Student: The target is a SPOR domain-containing protein: MPAATKVAAENTKTKPAAKNAKTKLADADEPKSKGKKKKNPKATYAIQVGAFKDKSLASDWVKKMQSRFGEHLTDSTTQIAKNDNGWYRTRFATLTKEQAAAACKSISAKHLDCMVIKPEA
The starting nanobody, numbered sequentially along its chain, is: QVQLQESGGGLVQAGGSLRLSCAASGRTSSIYSVGWFRQAPGKEREFVATILLILDFTYYTDSVKGRFTISRDNAKNTVYLQMNSLKPDDTAVYYCAATLRRSTFLTFAGAYQYWGQGTQVTVSS

The two are predicted to dock like this:
Amino acid sequence: MPAATKVAAENTKTKPAAKNAKTKLADADEPKSKGKKKKNPKATYAIQVGAFKDKSLASDWVKKMQSRFGEHLTDSTTQIAKNDNGWYRTRFATLTKEQAAAACKSISAKHLDCMVIKPEA
Amino acid sequence: QVQLQESGGGLVQAGGSLRLSCAASGRTSSIYSVGWFRQAPGKEREFVATILLILDFTYYTDSVKGRFTISRDNAKNTVYLQMNSLKPDDTAVYYCAATLRRSTFLTFAGAYQYWGQGTQVTVSS
Repeated sequence: MPAATKVAAENTKTKPAAKNAKTKLADADEPKSKGKKKKNPKATYAIQVGAFKDKSLASDWVKKMQSRFGEHLTDSTTQIAKNDNGWYRTRFATLTKEQAAAACKSISAKHLDCMVIKPEA
Repeated sequence: QVQLQESGGGLVQAGGSLRLSCAASGRTSSIYSVGWFRQAPGKEREFVATILLILDFTYYTDSVKGRFTISRDNAKNTVYLQMNSLKPDDTAVYYCAATLRRSTFLTFAGAYQYWGQGTQVTVSS
């Protein structure tokens, strides 16, 4: 079995950070919600729900995750960022610790990979 | 253990359509995803389409997007590949493949544990 099957959810270094979580592709920097939205200072967590070699696959995956798990992702911001190894990591940011944990619990219950991403110190 | 059998291949003129079937038997309730791959003579096997069964998430290689549709019928334990607007470049042996393991490597042949024997698709100009 090729070792590549173990790489999909690997956490990698990345540059650290609107009511619905509509997908918006960003060039790795800082996706922003549009409009006036009160910021929650505790919403410093993210979840990572996959890593893909193809950007369009990563984008399609994010859309599917938003559609299926939207209850948990309503206030999140979407991040698709390419790491140094060429993988596009798919994340939903702007979550509280509790929101991130609940989202990953629901996603993992469907036997899908999910990892809570802590804020940087 | 899972066994896969493809059917539905054949000869068709360019612009035509075919529907491939991938019938699964054995431990079919444990299948996580089913993919379609193809191999033309002298070329490496390449990814065509995949479906993640728990979410009905589908993904396609660029050259077939808009022309091919992957779907499933759980009652028949069968996954289909509807191929429309066929081109001579689609000529290949088509393989279905399945894995029981969770993976985001859905486009890589190495992620799939079980393979069918293949069905020939030939598209004449």

Tutor: All structures and binding effects here are computed, not measured.

Student: If the binder gets L55I and A109L, does binding suffer?

Tutor: No, predicted binding improves, making this the current lead. In CDR2, Ile55 keeps the leucine's packing against the target's Trp61, Lys64, Arg68 and Leu112, and its backbone hydrogen bond to Lys64. Position 109 in CDR3 makes no lasting contact either way. The pose shifts, but these contacts don't explain the gain.

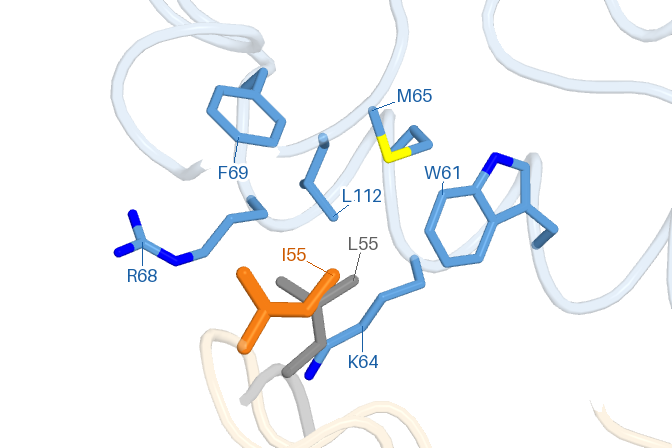
L55I near target Trp61, Lys64, Arg68 and Leu112, with the old side chain gray, the new orange and the target blue. Throughout, dashed lines are the polar contacts of just the one model drawn; a bond that most other predictions lack is treated as absent in the text.

Student: Good or bad for binding: I55G, F105A, F108D and L109A?

Tutor: Very bad, by prediction, with no reliable pose. Besides Ile55, the binder gives up two CDR3 rings: Phe105, which lay against target Ala9 and Trp87, and Phe108, against Lys53. Losing so much nonpolar surface is the likely cause.

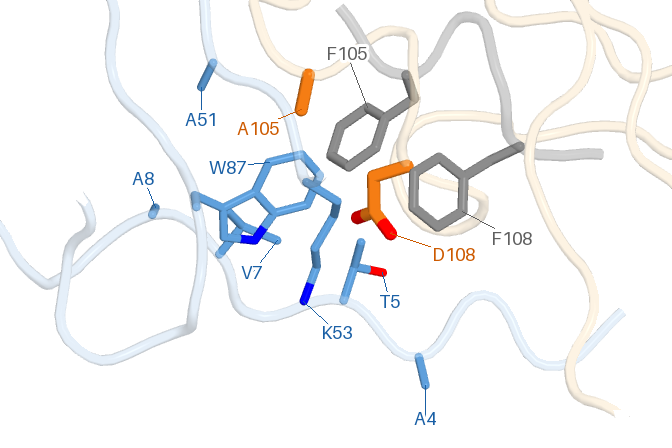
F105A and F108D near target Lys53 and Trp87.

Student: Is I55V a favourable change?

Tutor: No, it is predicted to be unfavourable. Valine still contacts target Lys64 and Arg68, but loses Trp61 and Leu112 as the pose shifts. One carbon shorter, it seems unable to span that hydrophobic patch.

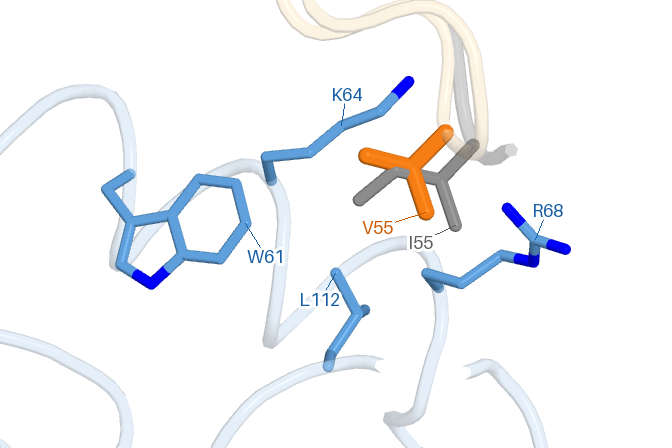
I55V near target Trp61, Lys64, Arg68 and Leu112.

Student: Are S33A, F105G, L109P and G110S expected to increase affinity?

Tutor: No, a decrease is expected. Glycine loses Phe105's contacts with target Ala9 and Trp87. The other positions have no persistent contact, though glycine and proline could also reshape CDR3, so the blame is uncertain.

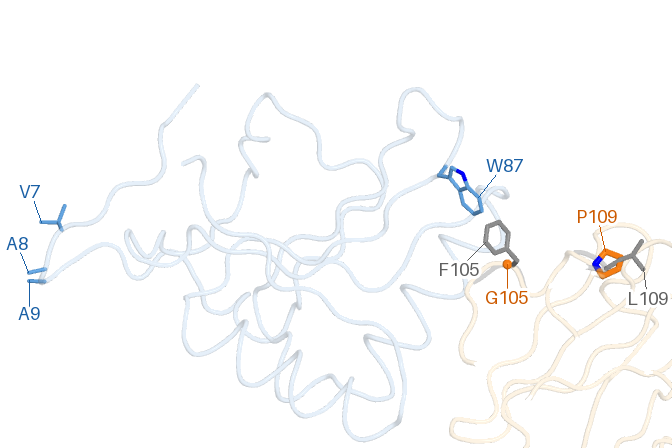
F105G and L109P, with target Ala9 and Trp87.

Student: Does Y59H weaken or strengthen binding?

Tutor: It strengthens predicted binding and becomes the current lead. In CDR2, Tyr59 hydrogen-bonded to target Asp54 and Ser56. Histidine keeps a ring against Ser56 and Leu57 and bonds to Asp60 instead, an exchange that may suit this pose.

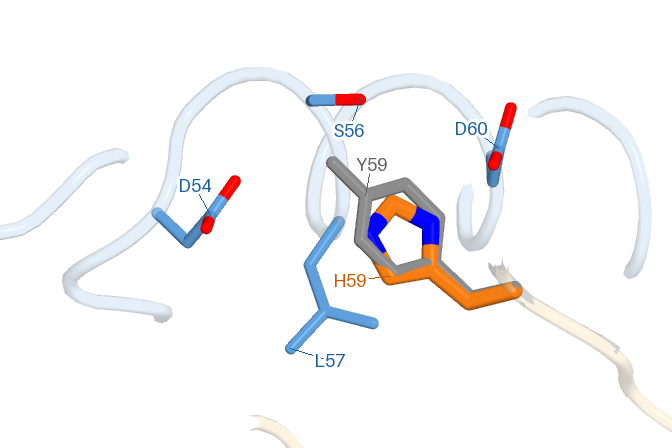
Y59H near target Asp54, Ser56, Leu57 and Asp60, with the old binder overlaid on the new pose.

Student: Would binding suffer with F57T?

Tutor: Yes, severely in the prediction, which finds no dependable pose. The binder's Phe57 lay along a target helix, touching Leu57, Asp60, Trp61 and Lys64. Small, polar threonine presumably cannot cover that surface.

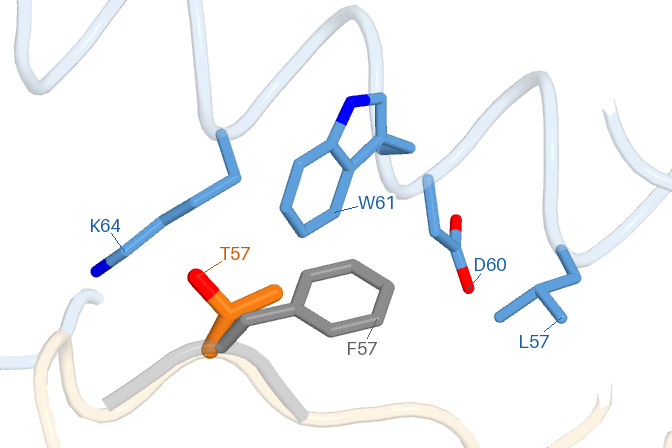
F57T overlaid on the earlier pose, near target Leu57, Asp60, Trp61 and Lys64.

Student: Are L52V and F105R good or bad?

Tutor: Good, as modelled, and this is now the current lead. Val52 only grazes target Trp61, where leucine packed, while Arg105 takes over the phenylalanine's contact with Trp87, as a long cationic side chain can with an aromatic ring. Binder Ile54 gains target Leu112 and binder Thr104 gains Ala51, while framework Lys65 loses its hydrogen bond to Ser56. Neither mutation can be credited alone.

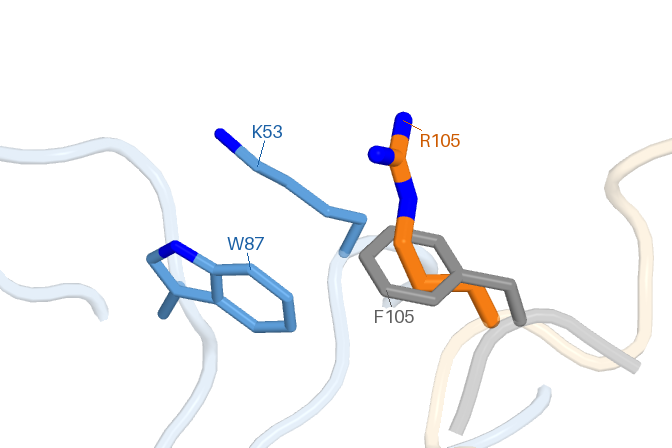
F105R near target Lys53 and Trp87.

Student: Would you call F108L with Q113D favourable?

Tutor: Neutral: predicted binding is about the same, and the current lead stays. Neither CDR3 position engages the target consistently in either design, which may be why.

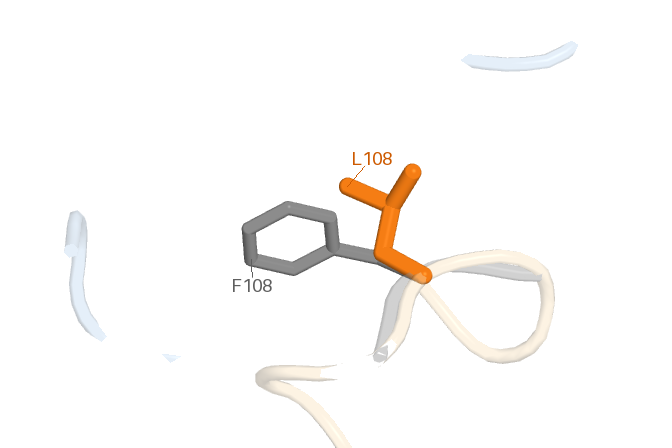
F108L, with the old binder overlaid on the new pose and no target residue close enough to draw.

Student: Should V52I and T58V raise affinity?

Tutor: No, a drop is expected. Ile52 restores packing against target Trp61, position 58 still only brushes Asp60, and the pose shifts. The contacts don't account for the loss, but more packing evidently guarantees nothing.

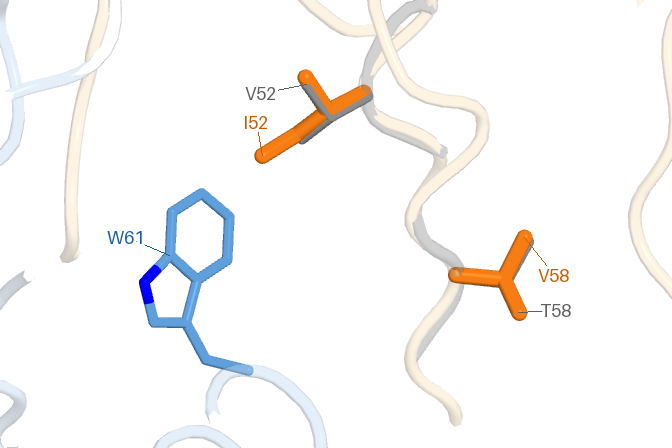
V52I and T58V with target Trp61, the old binder overlaid on the new pose.

Student: Do I54R, I55Q, H59I and R105F weaken or strengthen binding?

Tutor: They weaken predicted binding greatly, leaving no trustworthy pose. Charged and polar side chains replace the isoleucines that met target Leu112 and, for Ile55, Trp61. Isoleucine at 59 also cannot make histidine's bond to Asp60. Any of these could contribute, as could the swap beside Trp87.

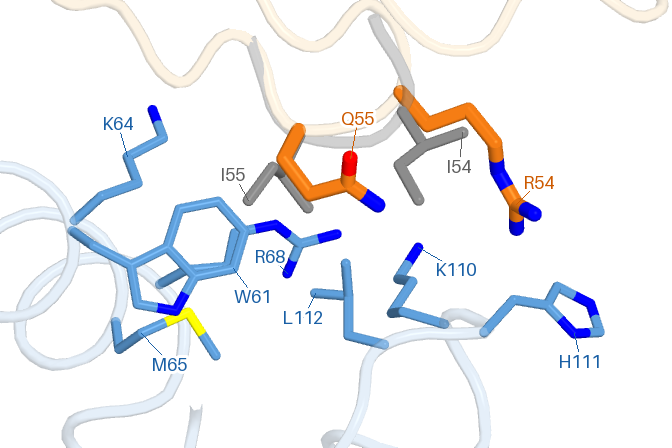
I55Q and I54R overlaid on the earlier pose, near target Trp61, Lys64, Lys110 and Leu112.

Student: With I54V, H59Y, G110D and Q113D, would binding suffer?

Tutor: No, it is predicted to improve, and this becomes the current lead. Val54 touches target Lys110 as well as Leu112, and Tyr59 trades histidine's Asp60 bond for one to Ser56. Neither new aspartate makes a steady contact. Binder Ile55 regains target Arg68 and binder Phe108 regains Lys53, while binder Arg102 loses a hydrogen bond to the His111 backbone. Histidine won earlier, so either the better ring depends on context or the other mutations carry this gain.

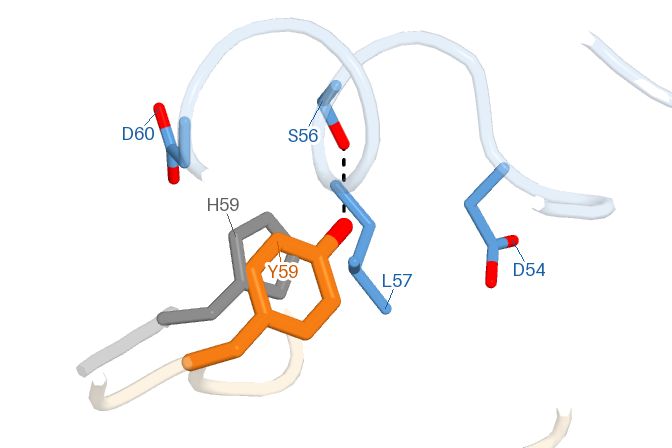
H59Y near target Asp54, Ser56, Leu57 and Asp60.

Student: Good or bad: I55P, D56Q, T107R and F108W?

Tutor: Predicted to be very bad, with no convincing pose. Binder Ile55 and Asp56 both made backbone hydrogen bonds to target Lys64, and proline may distort that turn. Binder Thr107 bonded to target Asp54 and Phe108 rested on Lys53, where bulkier replacements may not fit.

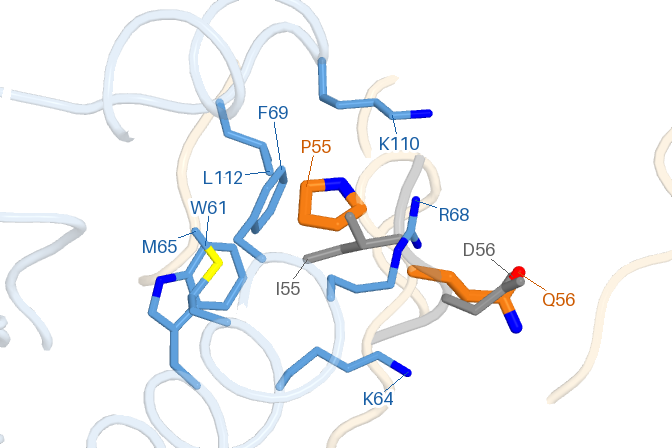
I55P and D56Q overlaid on the earlier pose, near target Trp61, Lys64 and Arg68.

Student: Is V54W with R105V favourable?

Tutor: No, strongly unfavourable in the prediction. Trp54 meets target His111 instead of Lys110 and Leu112, and the pose shifts, parting binder Phe108 from Lys53. Val105 packs against Trp87, which arginine by now only skimmed, and binder Tyr59 and Arg102 gain hydrogen bonds, but these apparently don't compensate.

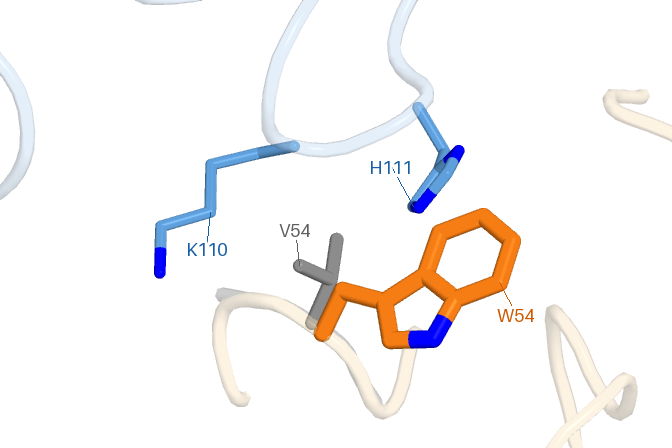
V54W near target Lys110 and His111, with the old binder overlaid on the new pose.

Student: Are V54W and T104V expected to increase affinity?

Tutor: No, a decrease is expected. Trp54 touches target Lys110 and His111 but again loses Leu112 in a shifted pose, suggesting it is too bulky. Val104 keeps threonine's packing against target Ala51 and Phe52, but lacks a hydroxyl and loses the bond to the Ala51 backbone. Both may matter.

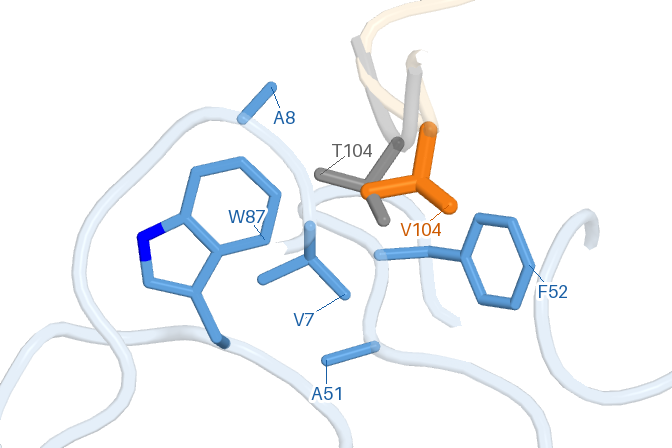
T104V near target Ala51 and Phe52, with the old binder overlaid on the new pose.

Student: Do Y32M and F57M weaken or strengthen binding?

Tutor: They sharply weaken predicted binding, and no pose is credible. Tyr32 in CDR1 touched target Leu112, and Phe57 covered the helix around Trp61. Flexible methionine may be a poor substitute for a flat ring, which fits the threonine result at 57.

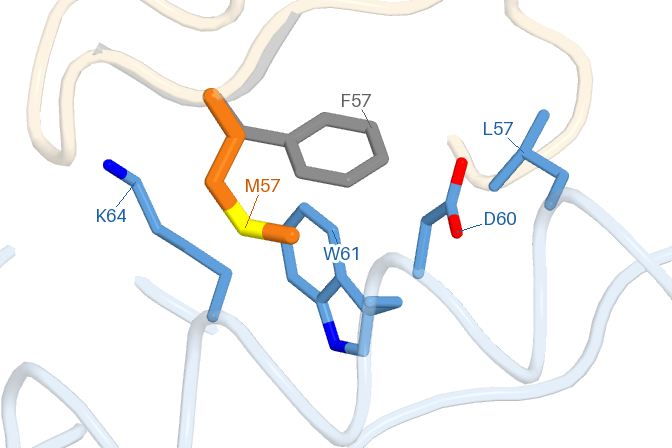
F57M overlaid on the earlier pose, near target Leu57, Asp60, Trp61 and Lys64.

Student: If Y59V were made, would binding suffer?

Tutor: Yes, predicted binding falls a long way. Valine keeps only target Leu57, losing both packing and the hydrogen bond at Ser56 as the pose shifts. This position seems to need a ring that can hydrogen-bond.

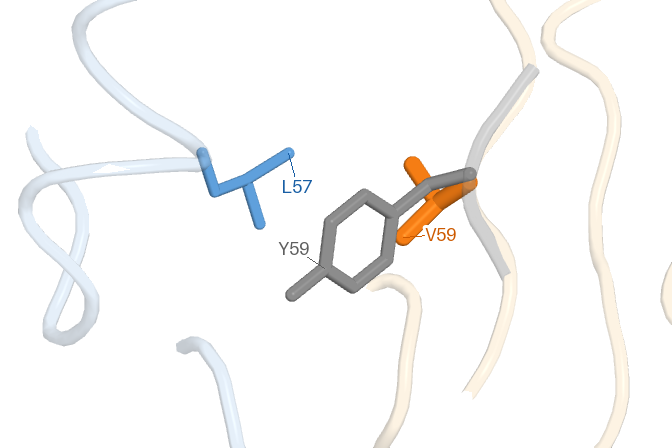
Y59V near target Leu57, with the old binder overlaid on the new pose.

Student: Which variant is best overall?

Tutor: The current lead, carrying L52V, I54V, L55I, F105R, A109L, G110D and Q113D, is predicted to bind far better than the start, with a confidently modelled interface: QVQLQESGGGLVQAGGSLRLSCAASGRTSSIYSVGWFRQAPGKEREFVATIVLVIDFTYYTDSVKGRFTISRDNAKNTVYLQMNSLKPDDTAVYYCAATLRRSTRLTFLDAYDYWGQGTQVTVSS

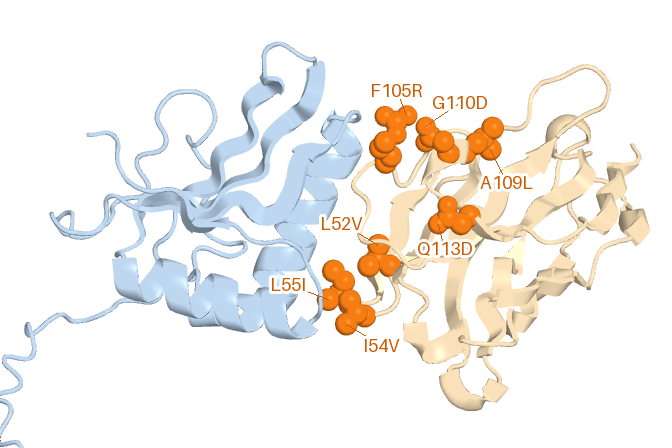
The final complex, with the target pale blue, the binder pale orange and side chains that differ from the start as orange spheres.

Student: What does this target want from a binder?

Tutor: The predictions favour hydrophobic CDR2 side chains around the target's Trp61, Lys64 and Leu112: phenylalanine at 57, isoleucine at 55 and something compact like valine at 54. Position 59 suits tyrosine or histidine beside target Ser56 and Leu57.

Supporting contacts, not tested singly, include binder Tyr32 against target Leu112 and the backbone bonds from binder 55 and 56 to Lys64. In CDR3, Arg102 forms a salt bridge with target Asp113, Thr104 and Thr107 hydrogen-bond to the target's Ala51 backbone and Asp54, and Phe108 rests on Lys53.

The predictions argue against shortening 55, removing the ring at 57 or 59 and, less certainly, placing tryptophan at 54 or stripping 105 down to glycine or alanine.